# Editing a minibinder against a hydrolase

## The starting design

The starting design was a 63-residue minibinder that lay against a hydrolase mainly through its first and third helices.

Target sequence: MAIRNALIAVDFDGTVVTHAYPEIGDDAGAVPVLKELTDNGCRLILFTMRHGKLLDDAIRWFRERGIPLYAVNENPSQQRWTSSPKVHADLYIDDSSLGCPIRFVDGVKRPVADWTRIREQLVKEGFLD

Starting binder sequence: QNLKGMTDEEGFAYQKKRFLKYAKRNDIDPSIIDKVFKIAKEQGIEPDDPYKIAEIFEELLEQ

Here is the predicted structure of the unmutated complex.
Amino acid sequence: MAIRNALIAVDFDGTVVTHAYPEIGDDAGAVPVLKELTDNGCRLILFTMRHGKLLDDAIRWFRERGIPLYAVNENPSQQRWTSSPKVHADLYIDDSSLGCPIRFVDGVKRPVADWTRIREQLVKEGFLD
Amino acid sequence: QNLKGMTDEEGFAYQKKRFLKYAKRNDIDPSIIDKVFKIAKEQGIEPDDPYKIAEIFEELLEQ
């Protein structure tokens, strides 16, 4: 049984795309997995250090690929029940997180999140079938 | 927290190449990138976190 309605905060550079900041890198294998999550009723918060013009680029990247974003760097409903400044989500996916699977890509010095292994973990945790 | 195996000089060159590529693709005057890195070095910013470099970049774009 897949967990529905979960709020998932996801980083961008090095997580969804390979490290090329301020440019946008290549899809790290995230697109089909993120679409599966949103198709199942999960909602995505883009949780990124990008701001200004560089953030607009990232938002456009998601829009062009048909991946709906619930919010950017915030949880809009959070202030109704907490004063906490932490962006509340049920799950956080970030290549910098302890335990996040990573892999190396030819021509890119920094590793990127490994979405094959992330998908396996999402299945084990009940987010996907 | 330097880029793996790089000196600061090498690290700044690595970052500058990326910002120049972005500027070219977005029709931004590359002389802005020269300014960005001059200011970054004057402020003592390390090359291993491009986000601080990008703060300068975004600020100059707003002018």
């Amino acid at each position: 049984m897949a967990i529905r309605n979960a709020l998932i905060a996801v980083d961008f550079d090095g997580t969804v795309v390979t490290h090329a900041y301020p440019e946008i890198g290549d899809d790290a294998g995230a697109v089909p997995v993120l679409k599966e999550l949103t198709d199942n009723g999960c909602r995505l918060i883009l949780f990124t250090m990008r701001h200004g013009k560089l953030l607009d680029d990232a938002i456009r990247w998601f829009r062009e690929r048909g991946i709906p974003l619930y919010a950017v760097n915030e949880n809009p409903s959070q202030q109704r029940w907490t004063s906490s400044p932490k962006v509340h989500a049920d799950l956080y996916i970030d290549d910098s997180s302890l335990g996040c699977p990573i892999r190396f890509v030819d021509g890119v010095k920094r590793p990127v999140a490994d979405w094959t292994r992330i998908r396996e973990q999402l299945v084990k945790e009940g987010f996907l079938d | 927290q330097n880029l793996k195996g790089m000196t600061d000089e090498e690290g700044f060159a690595y970052q500058k190449k990326r910002f120049l590529k972005y500027a070219k693709r977005n029709d931004i005057d590359p002389s802005i990138i020269d300014k960005v890195f001059k200011i970054a070095k004057e402020q003592g910013i390390e090359p291993d976190d491009p986000y601080k470099i990008a703060e300068i970049f975004e600020e100059l774009l707003e002018q």

Every structure and binding outcome described here came from computation, not from experiment.

The binder's first helix followed a target loop running from Ala20 to Glu23, and binder Tyr22 also reached Leu54 and Asp57 in a neighbouring target helix. The third helix covered target Tyr21, Met49 and the stretch from His51 to Leu54. Outside the helices, binder Met6 touched target Lys109, and binder Ile28 touched target Lys53.

Each variant was made from, and compared with, the best design so far, called the reference.

## Glu55 to Pro

Binder Glu55, in the third helix, rested against target His51 and hydrogen-bonded to it. Changing it to Pro pushed predicted binding downward, and the edit was dropped.

Pro55 made no lasting contact with the target. Proline's side chain cannot form that hydrogen bond, and its ring tends to distort helices, so either effect may have contributed.

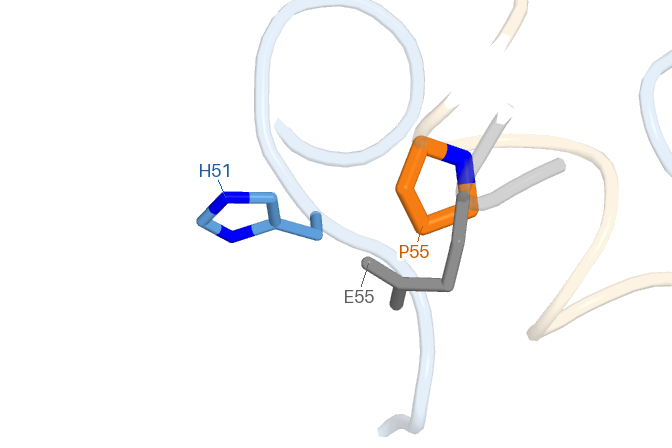
Glu55 to Pro beside target His51, with the old side chain in gray, the new one in orange and the target residue in blue. In every panel, a dashed line is a polar contact in that particular model; the discussion ignores those that don't recur across predictions.

## Ala54 to Leu

Binder Ala54, also in the third helix, lay against target Tyr21. With Leu there, the binder was predicted to bind far less readily, so Ala stayed.

The variant could not be placed on the target with confidence. A plausible reading is that the helix passed too close to the tyrosine to leave room for a branched side chain.

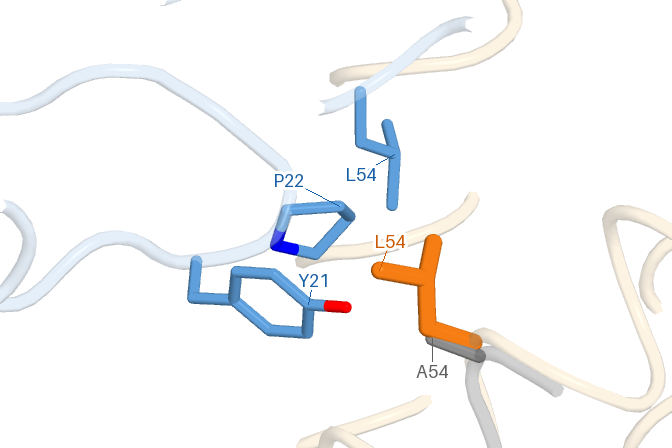
Ala54 to Leu, with the variant laid onto the earlier design's pose, near target Tyr21, Pro22 and Leu54.

## Arg25 to Tyr

Binder Arg25, in the first helix, formed a salt bridge with target Glu23. For the Tyr variant, computed affinity fell relative to the reference, and the edit was set aside.

No reliable binding arrangement emerged. Tyrosine carries no positive charge, so the loss of the ion pair was a likely cause.

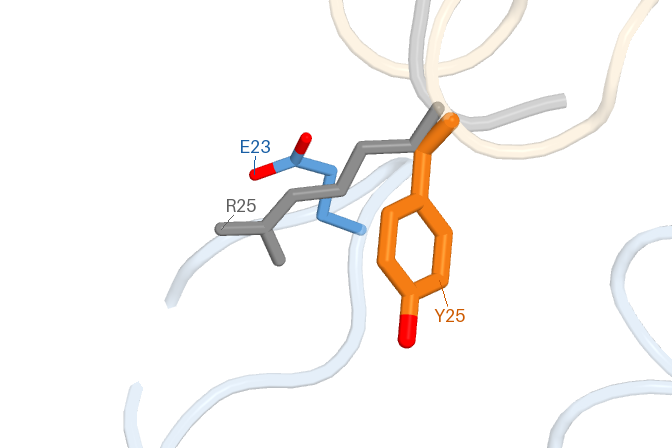
Arg25 to Tyr beside target Glu23.

## Arg18 to Glu

Binder Arg18, in the first helix, leaned on target Ala20. Glu, when placed in the reference at this position, shifted modelled binding unfavorably and was not kept.

The variant's position on the target was uncertain. An acid may have been unwelcome near a target loop that already carried Glu23, although no contact confirmed this.

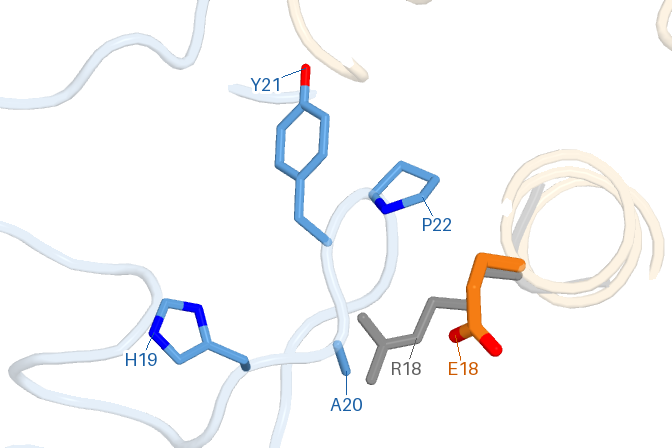
Arg18 to Glu near target His19, Ala20, Tyr21 and Pro22.

## Glu58 to Lys

Binder Glu58, in the third helix, touched target His51, Gly52 and Leu54 and hydrogen-bonded to the backbone of target Lys53 and Leu54. According to the prediction, Lys here likely diminished binding by a large margin. The reference stood.

The modelling settled on no dependable complex. Lysine cannot accept hydrogen bonds from backbone amides, and its charge may also have been repelled by target Lys53.

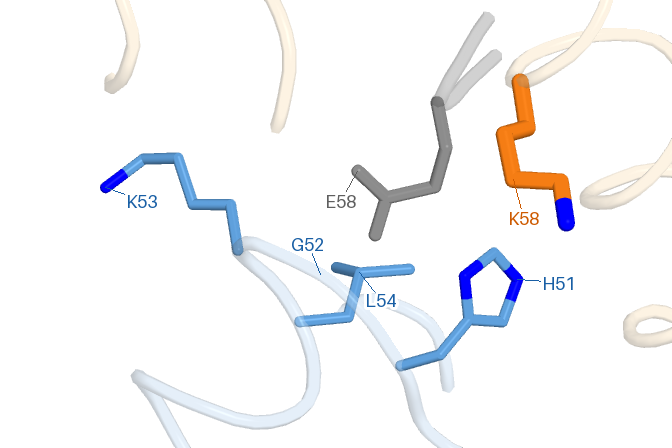
Glu58 to Lys near target His51, Gly52, Lys53 and Leu54.

## Phe19 to His

Binder Phe19, in the first helix, sat against target Pro22. With His swapped in, the design ended up a much weaker predicted binder, and Phe was retained.

No trustworthy placement was found. Aromatic faces pair well with proline rings, and the smaller, more polar histidine probably made a poorer partner.

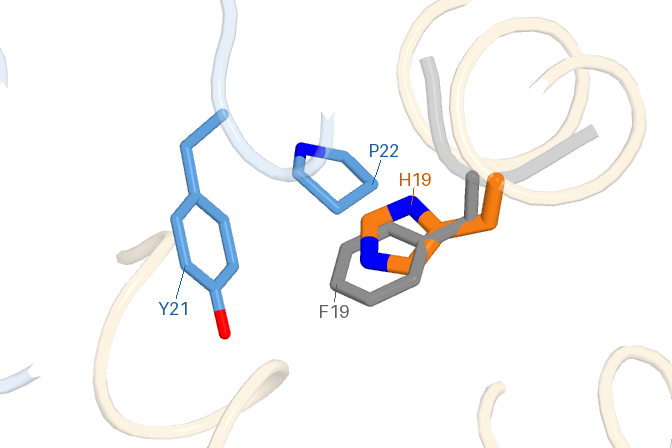
Phe19 to His beside target Tyr21 and Pro22.

## Ile28 to Val

Binder Ile28, in the loop after the first helix, contacted target Lys53. Shortening it to Val moved predicted binding essentially nowhere, and the reference was unchanged.

Val28 had no persistent target contact, which suggested that the contact with the lysine had been worth little.

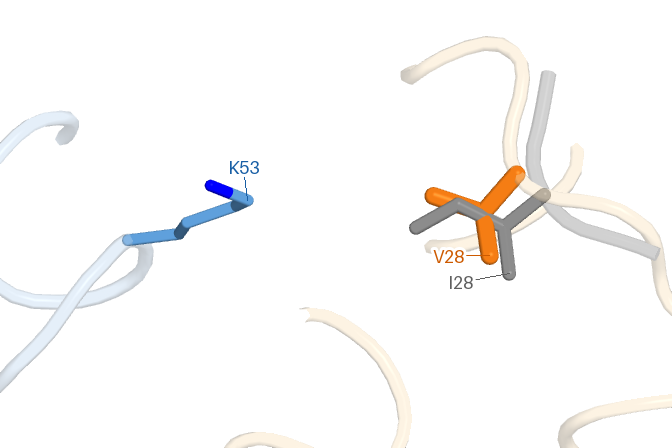
Ile28 to Val near target Lys53.

## Glu58 to Met

Binder Glu58 still lay along target His51 to Leu54, hydrogen-bonded to the backbone. Carrying Met instead, the binder was expected to bind much as before, and the edit was not adopted.

Met58 nestled against target His51, Gly52, Lys53 and Leu54 without the hydrogen bonds. Packing may have made up for them, so a negative charge appeared dispensable here.

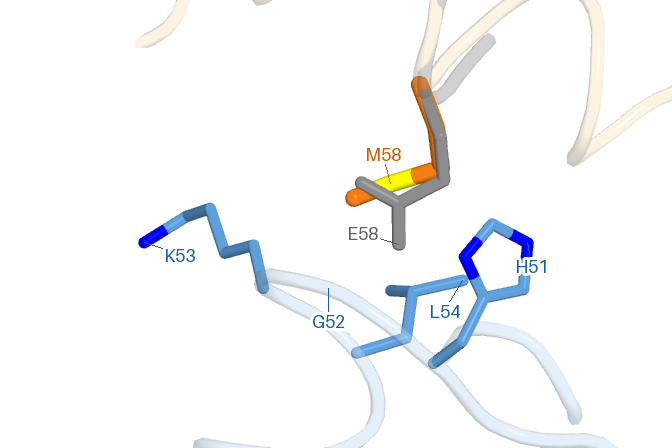
Glu58 to Met alongside target His51, Gly52, Lys53 and Leu54.

## Phe19 to Met

Binder Phe19, the partner of target Pro22, was next changed to Met. For this variant, predicted affinity fell steeply against the reference, and the edit was discarded.

Its binding geometry remained unresolved. Methionine is hydrophobic but flexible, while histidine is flat but polar. Together the two results suggested that this position needed a flat, nonpolar ring.

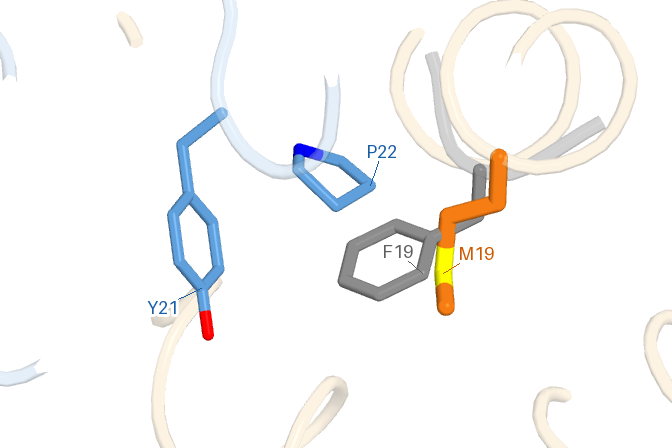
Phe19 to Met beside target Tyr21 and Pro22.

## Arg18 to Asn

Binder Arg18 rested on target Ala20. Asn, placed at this position, shifted computed binding favorably, and the variant became the reference.

Asn18 kept the contact with target Ala20. Elsewhere, binder Tyr14 gained a hydrogen bond to the backbone of target Lys109, and binder Arg25 added packing against target Glu23. Binder Tyr22 lost its hydrogen bond and packing with target Asp57, and binder Glu55 lost its packing with target His51. Since Glu at position 18 had fared worse, removing the positive charge could not be the whole explanation. A short, neutral side chain may have let the helix settle differently.

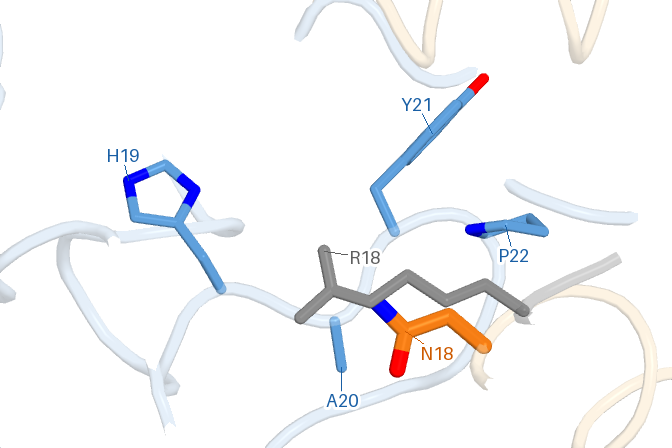
Arg18 to Asn near target His19, Ala20, Tyr21 and Pro22.

## Ala54 to Gly

In the reference carrying Asn18, binder Ala54 still pressed on target Tyr21. By the prediction, Gly here likely enhanced binding, and the edit was carried forward.

Gly54 only grazed the tyrosine, but binder Phe19 now reached it. Binder Tyr22 regained its hydrogen bond to target Asp57, and binder Glu55 again lay against target His51. Glycine usually costs helix stability, yet removing the methyl group may have let the surrounding surfaces fit more closely. Tight space would also explain the result with Leu.

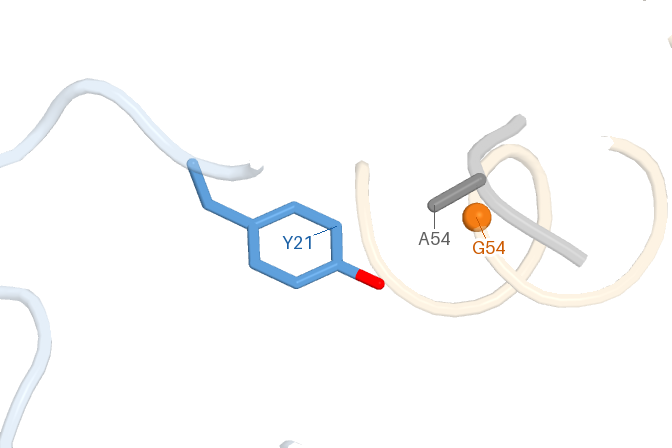
Ala54 to Gly beside target Tyr21.

## Glu58 to Gln

With Asn18 and Gly54 in place, binder Glu58 touched target His51 and Leu54 but no longer showed its backbone hydrogen bonds. Swapping in Gln gave a stronger predicted binder, which became the reference.

Gln58 hydrogen-bonded to target His51 and stayed against target Leu54. Its amide has glutamate's reach but is easier to shield from water, and it can both donate and accept hydrogen bonds. That might explain why it helped where nonpolar Met had been level and positive Lys harmful, although those were tested on an earlier reference.

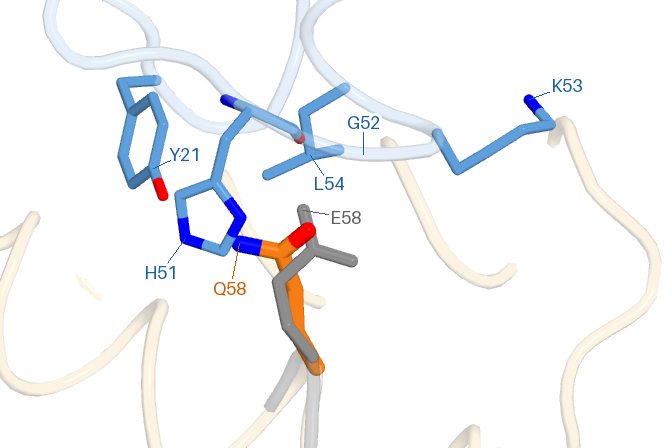
Glu58 to Gln near target Tyr21, His51, Gly52, Lys53 and Leu54.

## Lys17 to Glu

Binder Lys17, in the first helix, had no consistent contact with the target. Reversing its charge with Glu pushed modelled binding neither up nor down appreciably, and Lys remained.

Glu17 likewise found no partner, so the position probably lay too far from the target for its charge to matter.

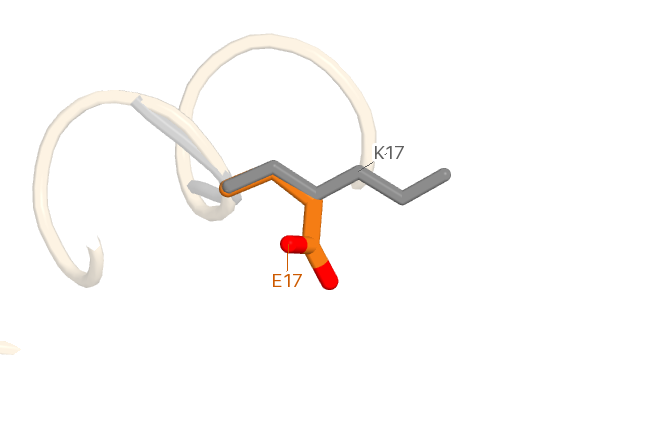
Lys17 to Glu, with no target residue close enough to be drawn.

## Asn26 to Glu

Binder Asn26, in the first helix, just brushed target Lys53. With Glu there, the binder was predicted to bind about as readily as before, and the edit was left out.

Glu26 formed a salt bridge with target Lys53 but also came near the negative charge of target Asp57. The attraction and repulsion may have cancelled.

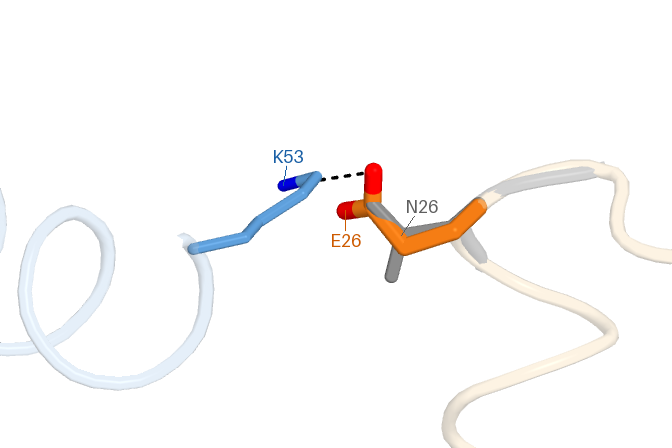
Asn26 to Glu beside target Lys53.

## Asn2 to Pro

In the reference, binder Asn2, in the N-terminal loop, lay against target Arg110 and Pro111. For the Pro variant, computed affinity stayed roughly level, and Asn was kept.

Pro2 held no stable target contact, implying that these peripheral interactions contributed little.

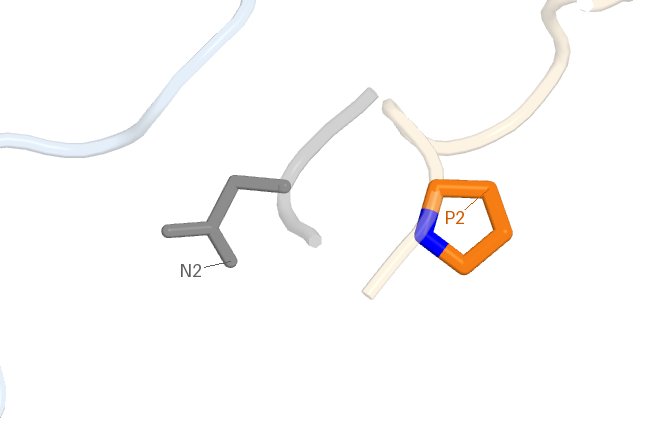
Asn2 to Pro, with the old binder laid onto the new pose and no target residue close enough to be drawn.

## Leu3 to Val

Binder Leu3, in the same loop, made only glancing contact with target Lys109. Val, placed in the reference, left predicted binding about where it was and was not taken up.

Val3 did not engage the target consistently, but there had probably been little to lose.

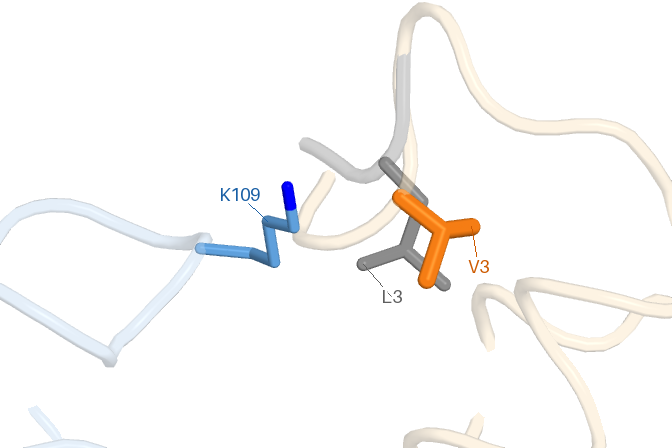
Leu3 to Val near target Lys109.

## The final design

The best design combined Arg18 to Asn, Ala54 to Gly and Glu58 to Gln. It was predicted to bind far better than the starting design, and its interface was modelled with confidence.

Final binder sequence: QNLKGMTDEEGFAYQKKNFLKYAKRNDIDPSIIDKVFKIAKEQGIEPDDPYKIGEIFQELLEQ

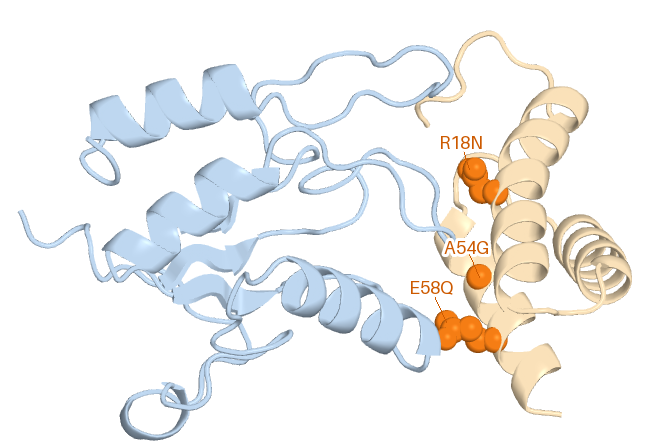
The whole final complex, with the target in pale blue, the binder in pale orange and the side chains that differ from the start as orange spheres.

## What this target wants from a binder

On the binder's first helix, the predictions favored a nonpolar aromatic ring at position 19 against target Pro22, a positive side chain at 25 for target Glu23, and short, neutral Asn at 18 beside target Ala20. On the third helix, they favored minimal bulk at 54 opposite target Tyr21, with Glu55 and neutral Gln58 as hydrogen-bonding partners for target His51.

Other binder residues shared the final interface but were never varied. Met6 and Tyr14 met target Lys109, Lys21 met target Glu23, Tyr22 bridged the target's loop and helix, and Pro50 and Tyr51 covered target Tyr21.

The predictions disfavored Leu at binder position 54, Pro at 55, Lys at 58, Glu at 18, Tyr at 25, and His or Met at 19. The edits at 2, 3, 17, 26 and 28 made little difference. Overall, they favored keeping the aromatic contact and the salt bridge to target Glu23, with small or neutral polar residues at positions 18, 54 and 58.